# Side-chain swaps in a minibinder against ribonuclease P protein

The binder covers a surface of the Actinomycetes ribonuclease P protein component where a helix with exposed phenylalanines lies beside a sheet and loops bearing lysine and arginine. All structures and binding effects described here, however plausible, are computed rather than measured.

Target sequence: MLSAANRLRRPEDFQFAFRSGLRSANRYVVVHVVKGEPQAGPRVGFTVSKKVGNAVVRNKVRRRLRHIMRDHLDVGAELVVVRALPAAAEASYEELTRAVVVQLERAGVTRG

Starting binder, 75 residues: MSRRERYRRFYEAMRAAVARASAAGVDTDDLRNVRRIAERVGRAYGVPPEMTELLETLVFIEDEAGAERLLRRVQ

Backbone model:
Amino acid sequence: MLSAANRLRRPEDFQFAFRSGLRSANRYVVVHVVKGEPQAGPRVGFTVSKKVGNAVVRNKVRRRLRHIMRDHLDVGAELVVVRALPAAAEASYEELTRAVVVQLERAGVTRG
Amino acid sequence: MSRRERYRRFYEAMRAAVARASAAGVDTDDLRNVRRIAERVGRAYGVPPEMTELLETLVFIEDEAGAERLLRRVQ
Repeated sequence: MLSAANRLRRPEDFQFAFRSGLRSANRYVVVHVVKGEPQAGPRVGFTVSKKVGNAVVRNKVRRRLRHIMRDHLDVGAELVVVRALPAAAEASYEELTRAVVVQLERAGVTRG
Repeated sequence: MSRRERYRRFYEAMRAAVARASAAGVDTDDLRNVRRIAERVGRAYGVPPEMTELLETLVFIEDEAGAERLLRRVQ
């Protein structure tokens, strides 16, 4: 579970990430990143394509993305929004992790 | 009709239009397509662009509680 300091909740922040963030995508996810060095780490939000499945399946995918990002908060980002695409429903946890991490790397925000 | 009620009806119409587009094969995981729909519907309902964009975001992220909170703040 992400701490409150790392949760993106305000619709204005989602909107800003979508409009002004760096967008990168692969077959599993679309990531929007606003670069920055906030003291508490990034605020992270998640959305899931309706084509992923029913509410149960979508919530499972959302929880997996949340767990992945909890372990990757040491990034140079103010905001991170991760959207799961239909293929994420069939991805292994390792595949989904790699998909997310590659997009953070492409956005230029990972350490090292 | 009050401004709040008009924006609520717009929000519901936009959700329905996005759902219909998705069923028709439009890629609604691409925000550009959702935005195009929201802008068309927003003009039809006379909703200001800034409000249209916020409600569009709330549809895209599926935040119903957020949409309700935003609509309650409409004067």

Binder helix 3 lays L54, T57, L58, F60 and I61 along the target helix spanning P11 to F18. Binder L31 also meets target F18, while binder D29, in a loop, pairs with target R83. Each variant is compared with the parent sequence, the best design so far.

## E53Q+F60M+E62L+D63G

This variant is predicted to bind far more weakly. No reliable pose emerges to explain why. The swaps remove a ring resting against target F18 and R83, along with acidic groups that may suit this basic surface.

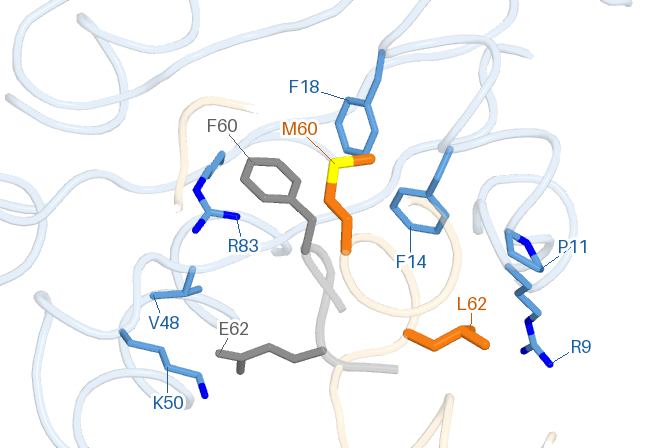
F60M and E62L overlaid on the parent pose near target F18, K50 and R83, with old side chains gray, new ones orange and target residues blue. The close-ups each come from a single predicted structure, whose polar contacts are dashed; the text follows the consensus of the predictions, so the two can differ.

## L58E+F60Y

Predicted affinity decreases sharply, and the binder's placement is uncertain. L58E puts a charge where leucine covers target P11, and F60Y adds a hydroxyl near target F18. Burying either polar group could be costly.

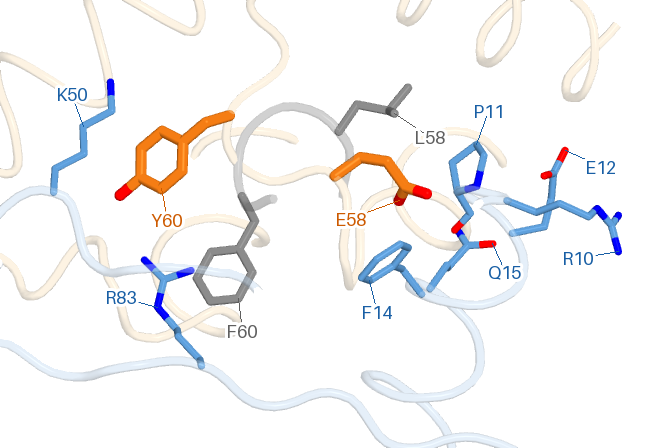
F60Y and L58E overlaid on the parent pose, with target P11, F14 and R83.

## D27V+E50I+E53D+L54V

These swaps are predicted to be very damaging. Shorter side chains at binder positions 53 and 54 might fall short of target E12, Q15 and R19, but there is no dependable structure to check.

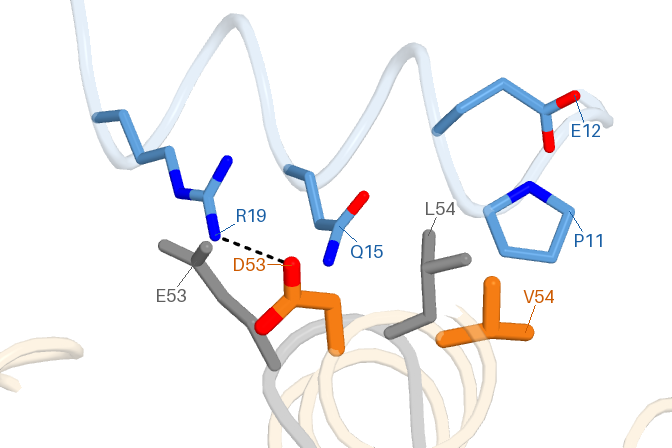
E53D and L54V beside target P11, E12, Q15 and R19.

## F60D+E62Y

The pair is far inferior by the score, and its docking is unresolved. Aspartate probably cannot replace an aromatic ring against target F18, and tyrosine removes a negative charge beside target K50.

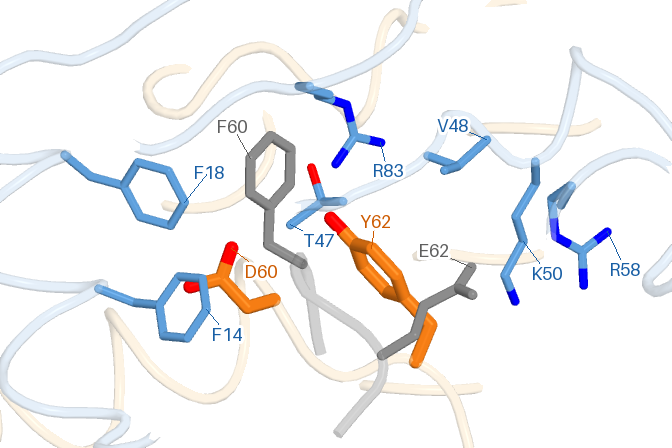
F60D and E62Y superimposed on the parent pose near target F18, K50 and R83.

## L31V+T57V

This variant is predicted to bind more tightly. Binder V31 still meets target F18, while V57 keeps threonine's contacts with target F14, Q15 and F18 and adds P11. Trading a hydroxyl for a methyl plausibly suits this largely nonpolar patch, though neither swap is tested alone. On helix 2, binder R32 now touches target R23, and binder R35 hydrogen-bonds to the backbone of target F18. Both swaps enter the parent sequence.

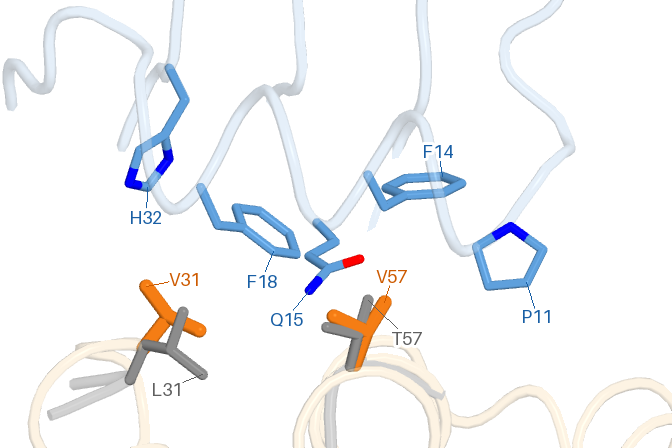
T57V and L31V among target P11, F14, Q15 and F18.

## E53Y+L58F

The swaps are predicted to be tolerated, with essentially unchanged affinity. Binder Y53 lies against target Q15 and R19, replacing the salt bridge to R19 with a hydrogen bond. Binder F58 covers target P11 as leucine does, while V57 loses touch with target F18. These sites appear to have room for rings, but the parent sequence stays.

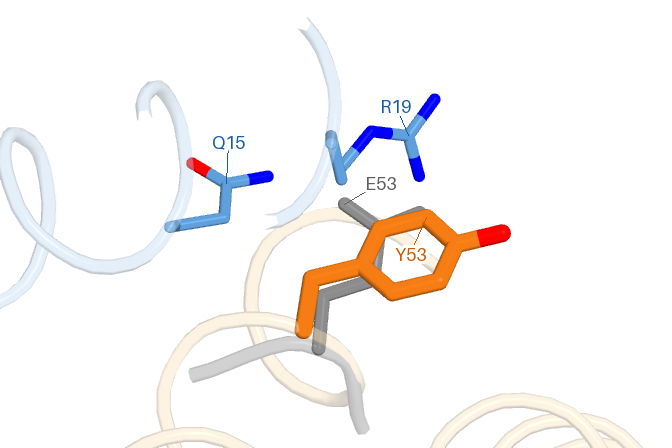
E53Y beside target Q15 and R19.

## D29E+E53D+L54V+F60Q

Binding is predicted to be much weaker, and no trustworthy complex results. In the parent sequence, D29 hydrogen-bonds to target S49 and pairs with target K51 and R83. Glutamate's extra length may upset that geometry, although losing the ring at 60 could matter as much.

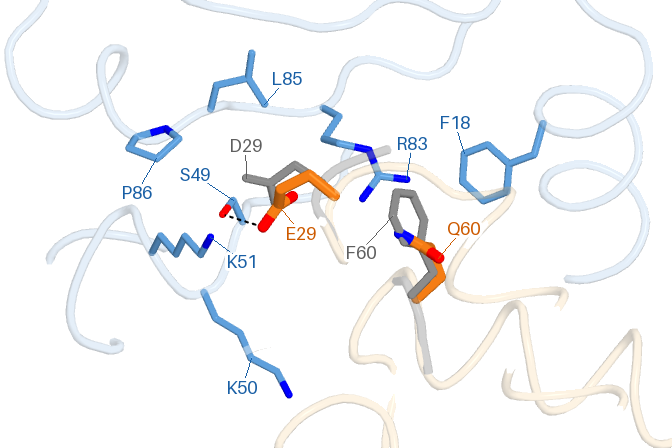
D29E and F60Q with target F18, S49, K51 and R83.

## D29Y+R35W+L54Y+I61S

This combination is predicted to be severely damaging. With no settled pose, the causes are conjectural: Y29 cannot form aspartate's salt bridges, and S61 offers little of isoleucine's nonpolar bulk to target F14, F18 and T47.

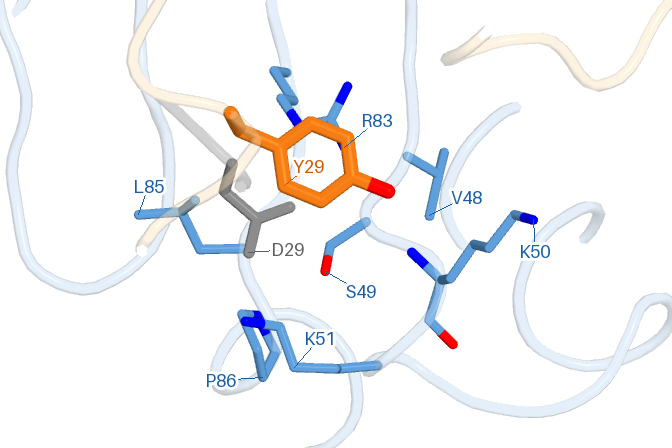
D29Y overlaid on the parent pose near target S49, K51, R83 and L85.

## D29N+R32M

Predicted affinity decreases greatly. Binder N29 hydrogen-bonds to target S49 and R83, but the salt bridges to K51 and R83 vanish. Binder M32 leaves target R23, and binder R35 loses its bond to the target backbone. Since asparagine nearly matches aspartate in shape, charge at 29 probably matters, though R32M may contribute.

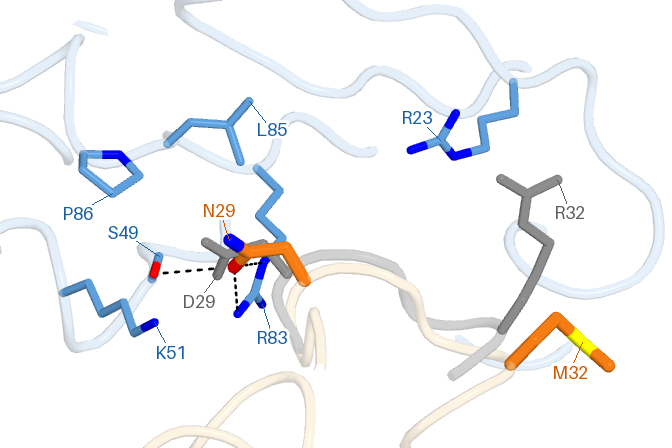
D29N and R32M with target R23, S49, K51 and R83.

## D29A+F60L

The variant is inferior by the score. The binder shifts, bringing A29 against target T47, V48 and S49, while L60 touches target F18 and T47 but releases R83. Binder D27 takes over the hydrogen bond to target S49 and the salt bridge to R83. This substitute carboxylate may limit the loss.

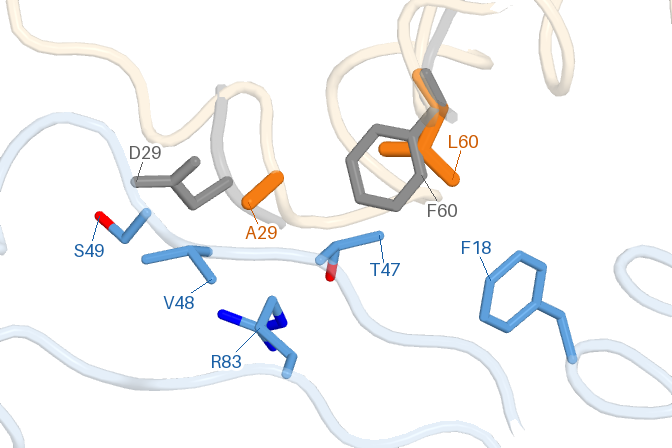
D29A and F60L near target F18, T47, S49 and R83, with the old binder laid onto the new pose.

## T28V+D30L+L54R+L58D

These swaps are predicted to weaken binding greatly, and the model cannot place the binder reliably. Charged residues replace the leucines over target P11, and D30L removes a partner for target R23. Either loss could be responsible.

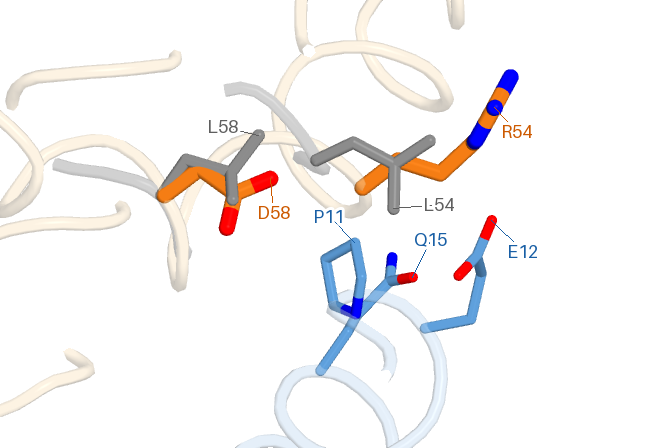
L58D and L54R superimposed on the parent pose beside target P11, E12 and Q15.

## E12R+M14L+E50R+E56G

This set of binder swaps is predicted to be advantageous. None of the new residues touches the target consistently, and of the old ones only E56 grazes target R19. Elsewhere, binder E53 settles against target Q15, and binder R35 eases away from target R19. The contacts do not explain the gain. All four swaps join the parent sequence.

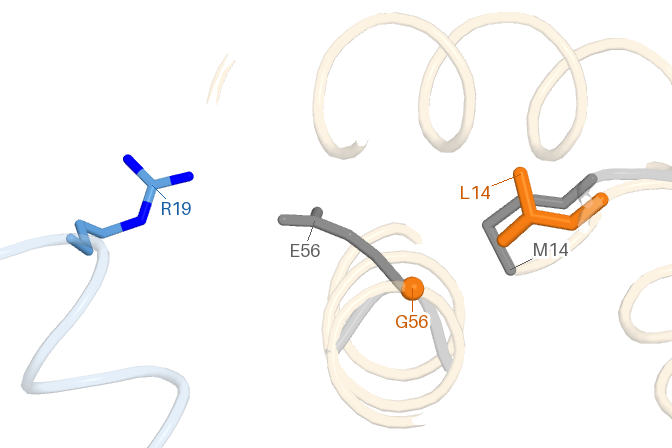
E56G and M14L, shown with target R19.

## R32Y+L58E+F60Y+I61Q

The variant is predicted to bind far more weakly. It docks differently: Y32 moves to target P11, E12 and Q15, E58 leaves the interface, and both Y60 and Q61 abandon target F18. Making helix 3 more polar probably undermines its original fit.

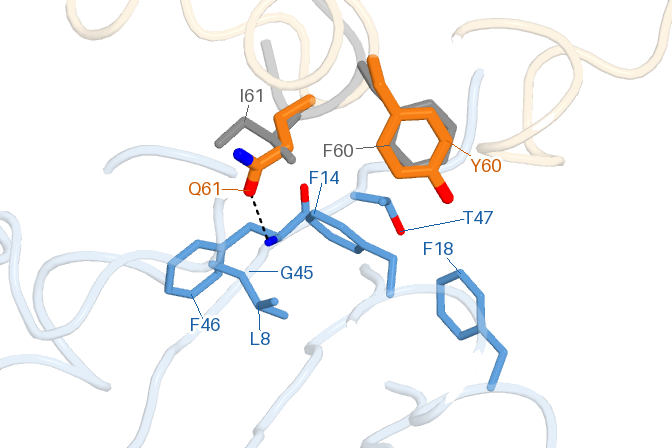
I61Q and F60Y near target F14, F18, F46 and T47, with the old binder laid onto the new pose.

## L14M+V31L

Reverting these two positions is predicted to be strongly damaging. Binder L31 still meets target F18 and M14 stays off the interface, yet binder D29 fits less closely against target R83, and R32 loses target R23. At least one of binder L14 and V31 appears important, perhaps by positioning the residues that make contact.

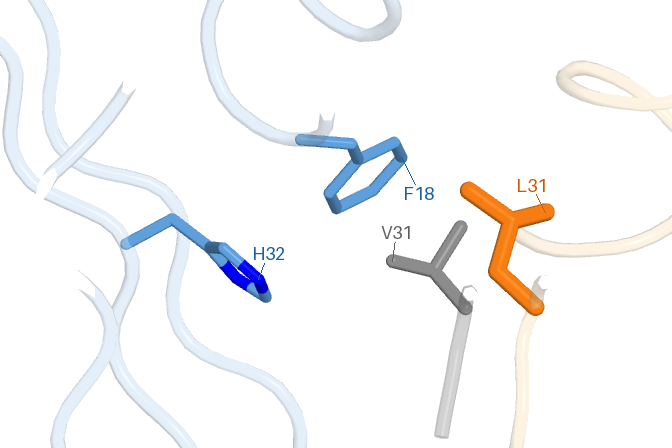
V31L beside target F18 and H32.

## R32E+L54Y+F60L+E62N

Computed affinity decreases steeply. Binder E32 fails to pair with target R23 despite the opposite charge, and N62 gives up the salt bridge to target K50. Binder L60 keeps target F18 and its backbone hydrogen bond to R83, but no longer rests against that arginine. A new hydrogen bond from binder Y54 to target E12 apparently cannot compensate.

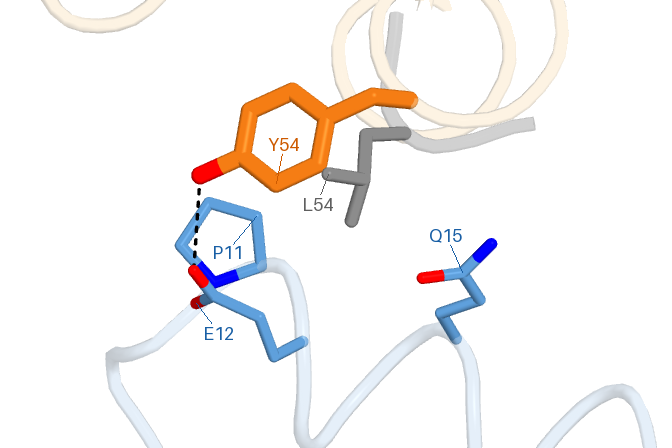
L54Y beside target P11, E12 and Q15.

## E53D+I61E

The pair is much inferior by the score. In a changed pose, binder E61 pairs with target R7 and leaves F18 and T47. Binder D53 loses target Q15 and R19 and approaches the like-charged target E12. The cost of burying a carboxylate at 61 may drive this rearrangement.

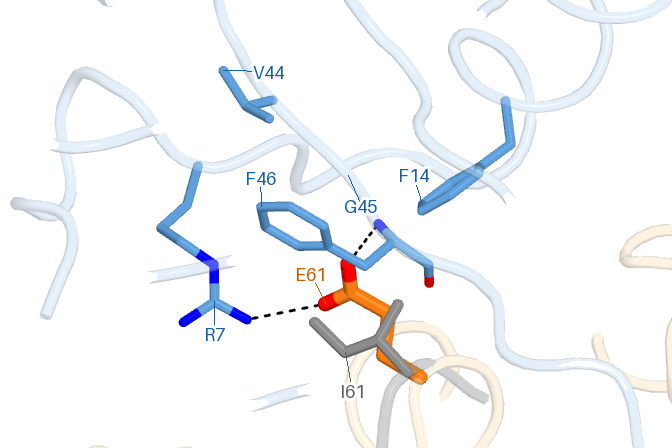
I61E near target R7, F14 and F46, with the old binder laid onto the new pose.

## V31Q+F60E

This variant is predicted to bind much more weakly. Binder E60 gains a salt bridge to target R83, but both it and V57 lose target F18, which Q31 still touches. An ion pair seems a poor exchange for nonpolar cover of that ring, although the swaps cannot be separated.

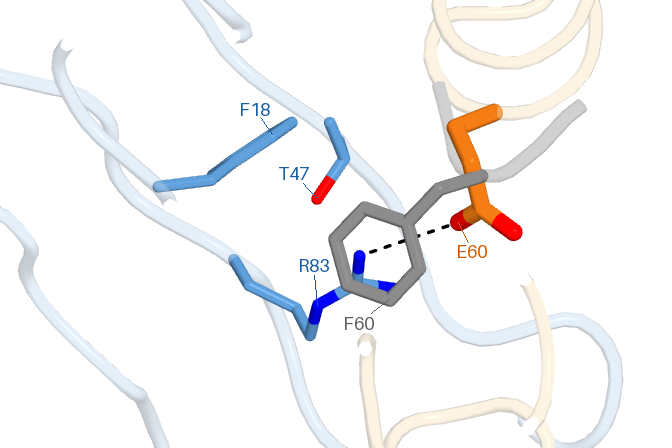
F60E with target F18, T47 and R83.

## The resulting design and what the target wants

The best design carries L31V+T57V and E12R+M14L+E50R+E56G, and is predicted to bind far more tightly than the start.

Final sequence: MSRRERYRRFYRALRAAVARASAAGVDTDDVRNVRRIAERVGRAYGVPPRMTELLGVLVFIEDEAGAERLLRRVQ

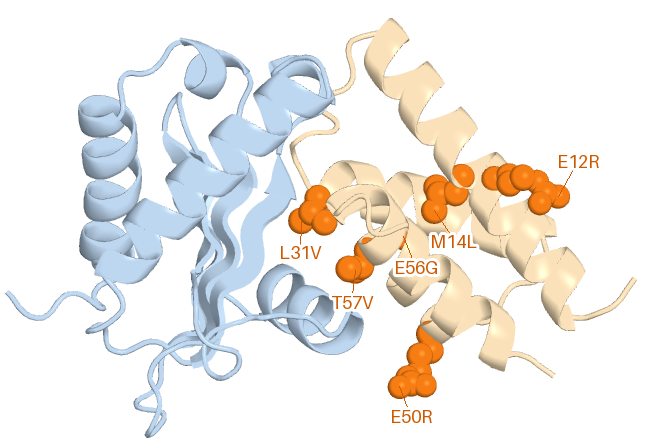
The final complex, with the target pale blue, the binder pale orange and side chains that differ from the start as orange spheres.

The predictions favor a nonpolar binder face over target P11, F14 and F18: valines at 31 and 57, leucines at 54 and 58, phenylalanine at 60 and isoleucine at 61. Around it they favor well-placed acids, with binder D29 meeting target S49 and R83, binder E53 meeting target Q15 and R19, and binder E62 meeting target K50. Tyrosine at 53 together with phenylalanine at 58 is tolerated. Positions off the interface also count, so binder R12, L14, R50 and G56 are worth keeping as a group.

The predictions disfavor charged or polar swaps in the nonpolar face, even when new salt bridges or hydrogen bonds appear, and every variant that replaces binder D29, F60 or I61 fares worse. Because the swaps always come in groups, each preference for a single position remains an inference.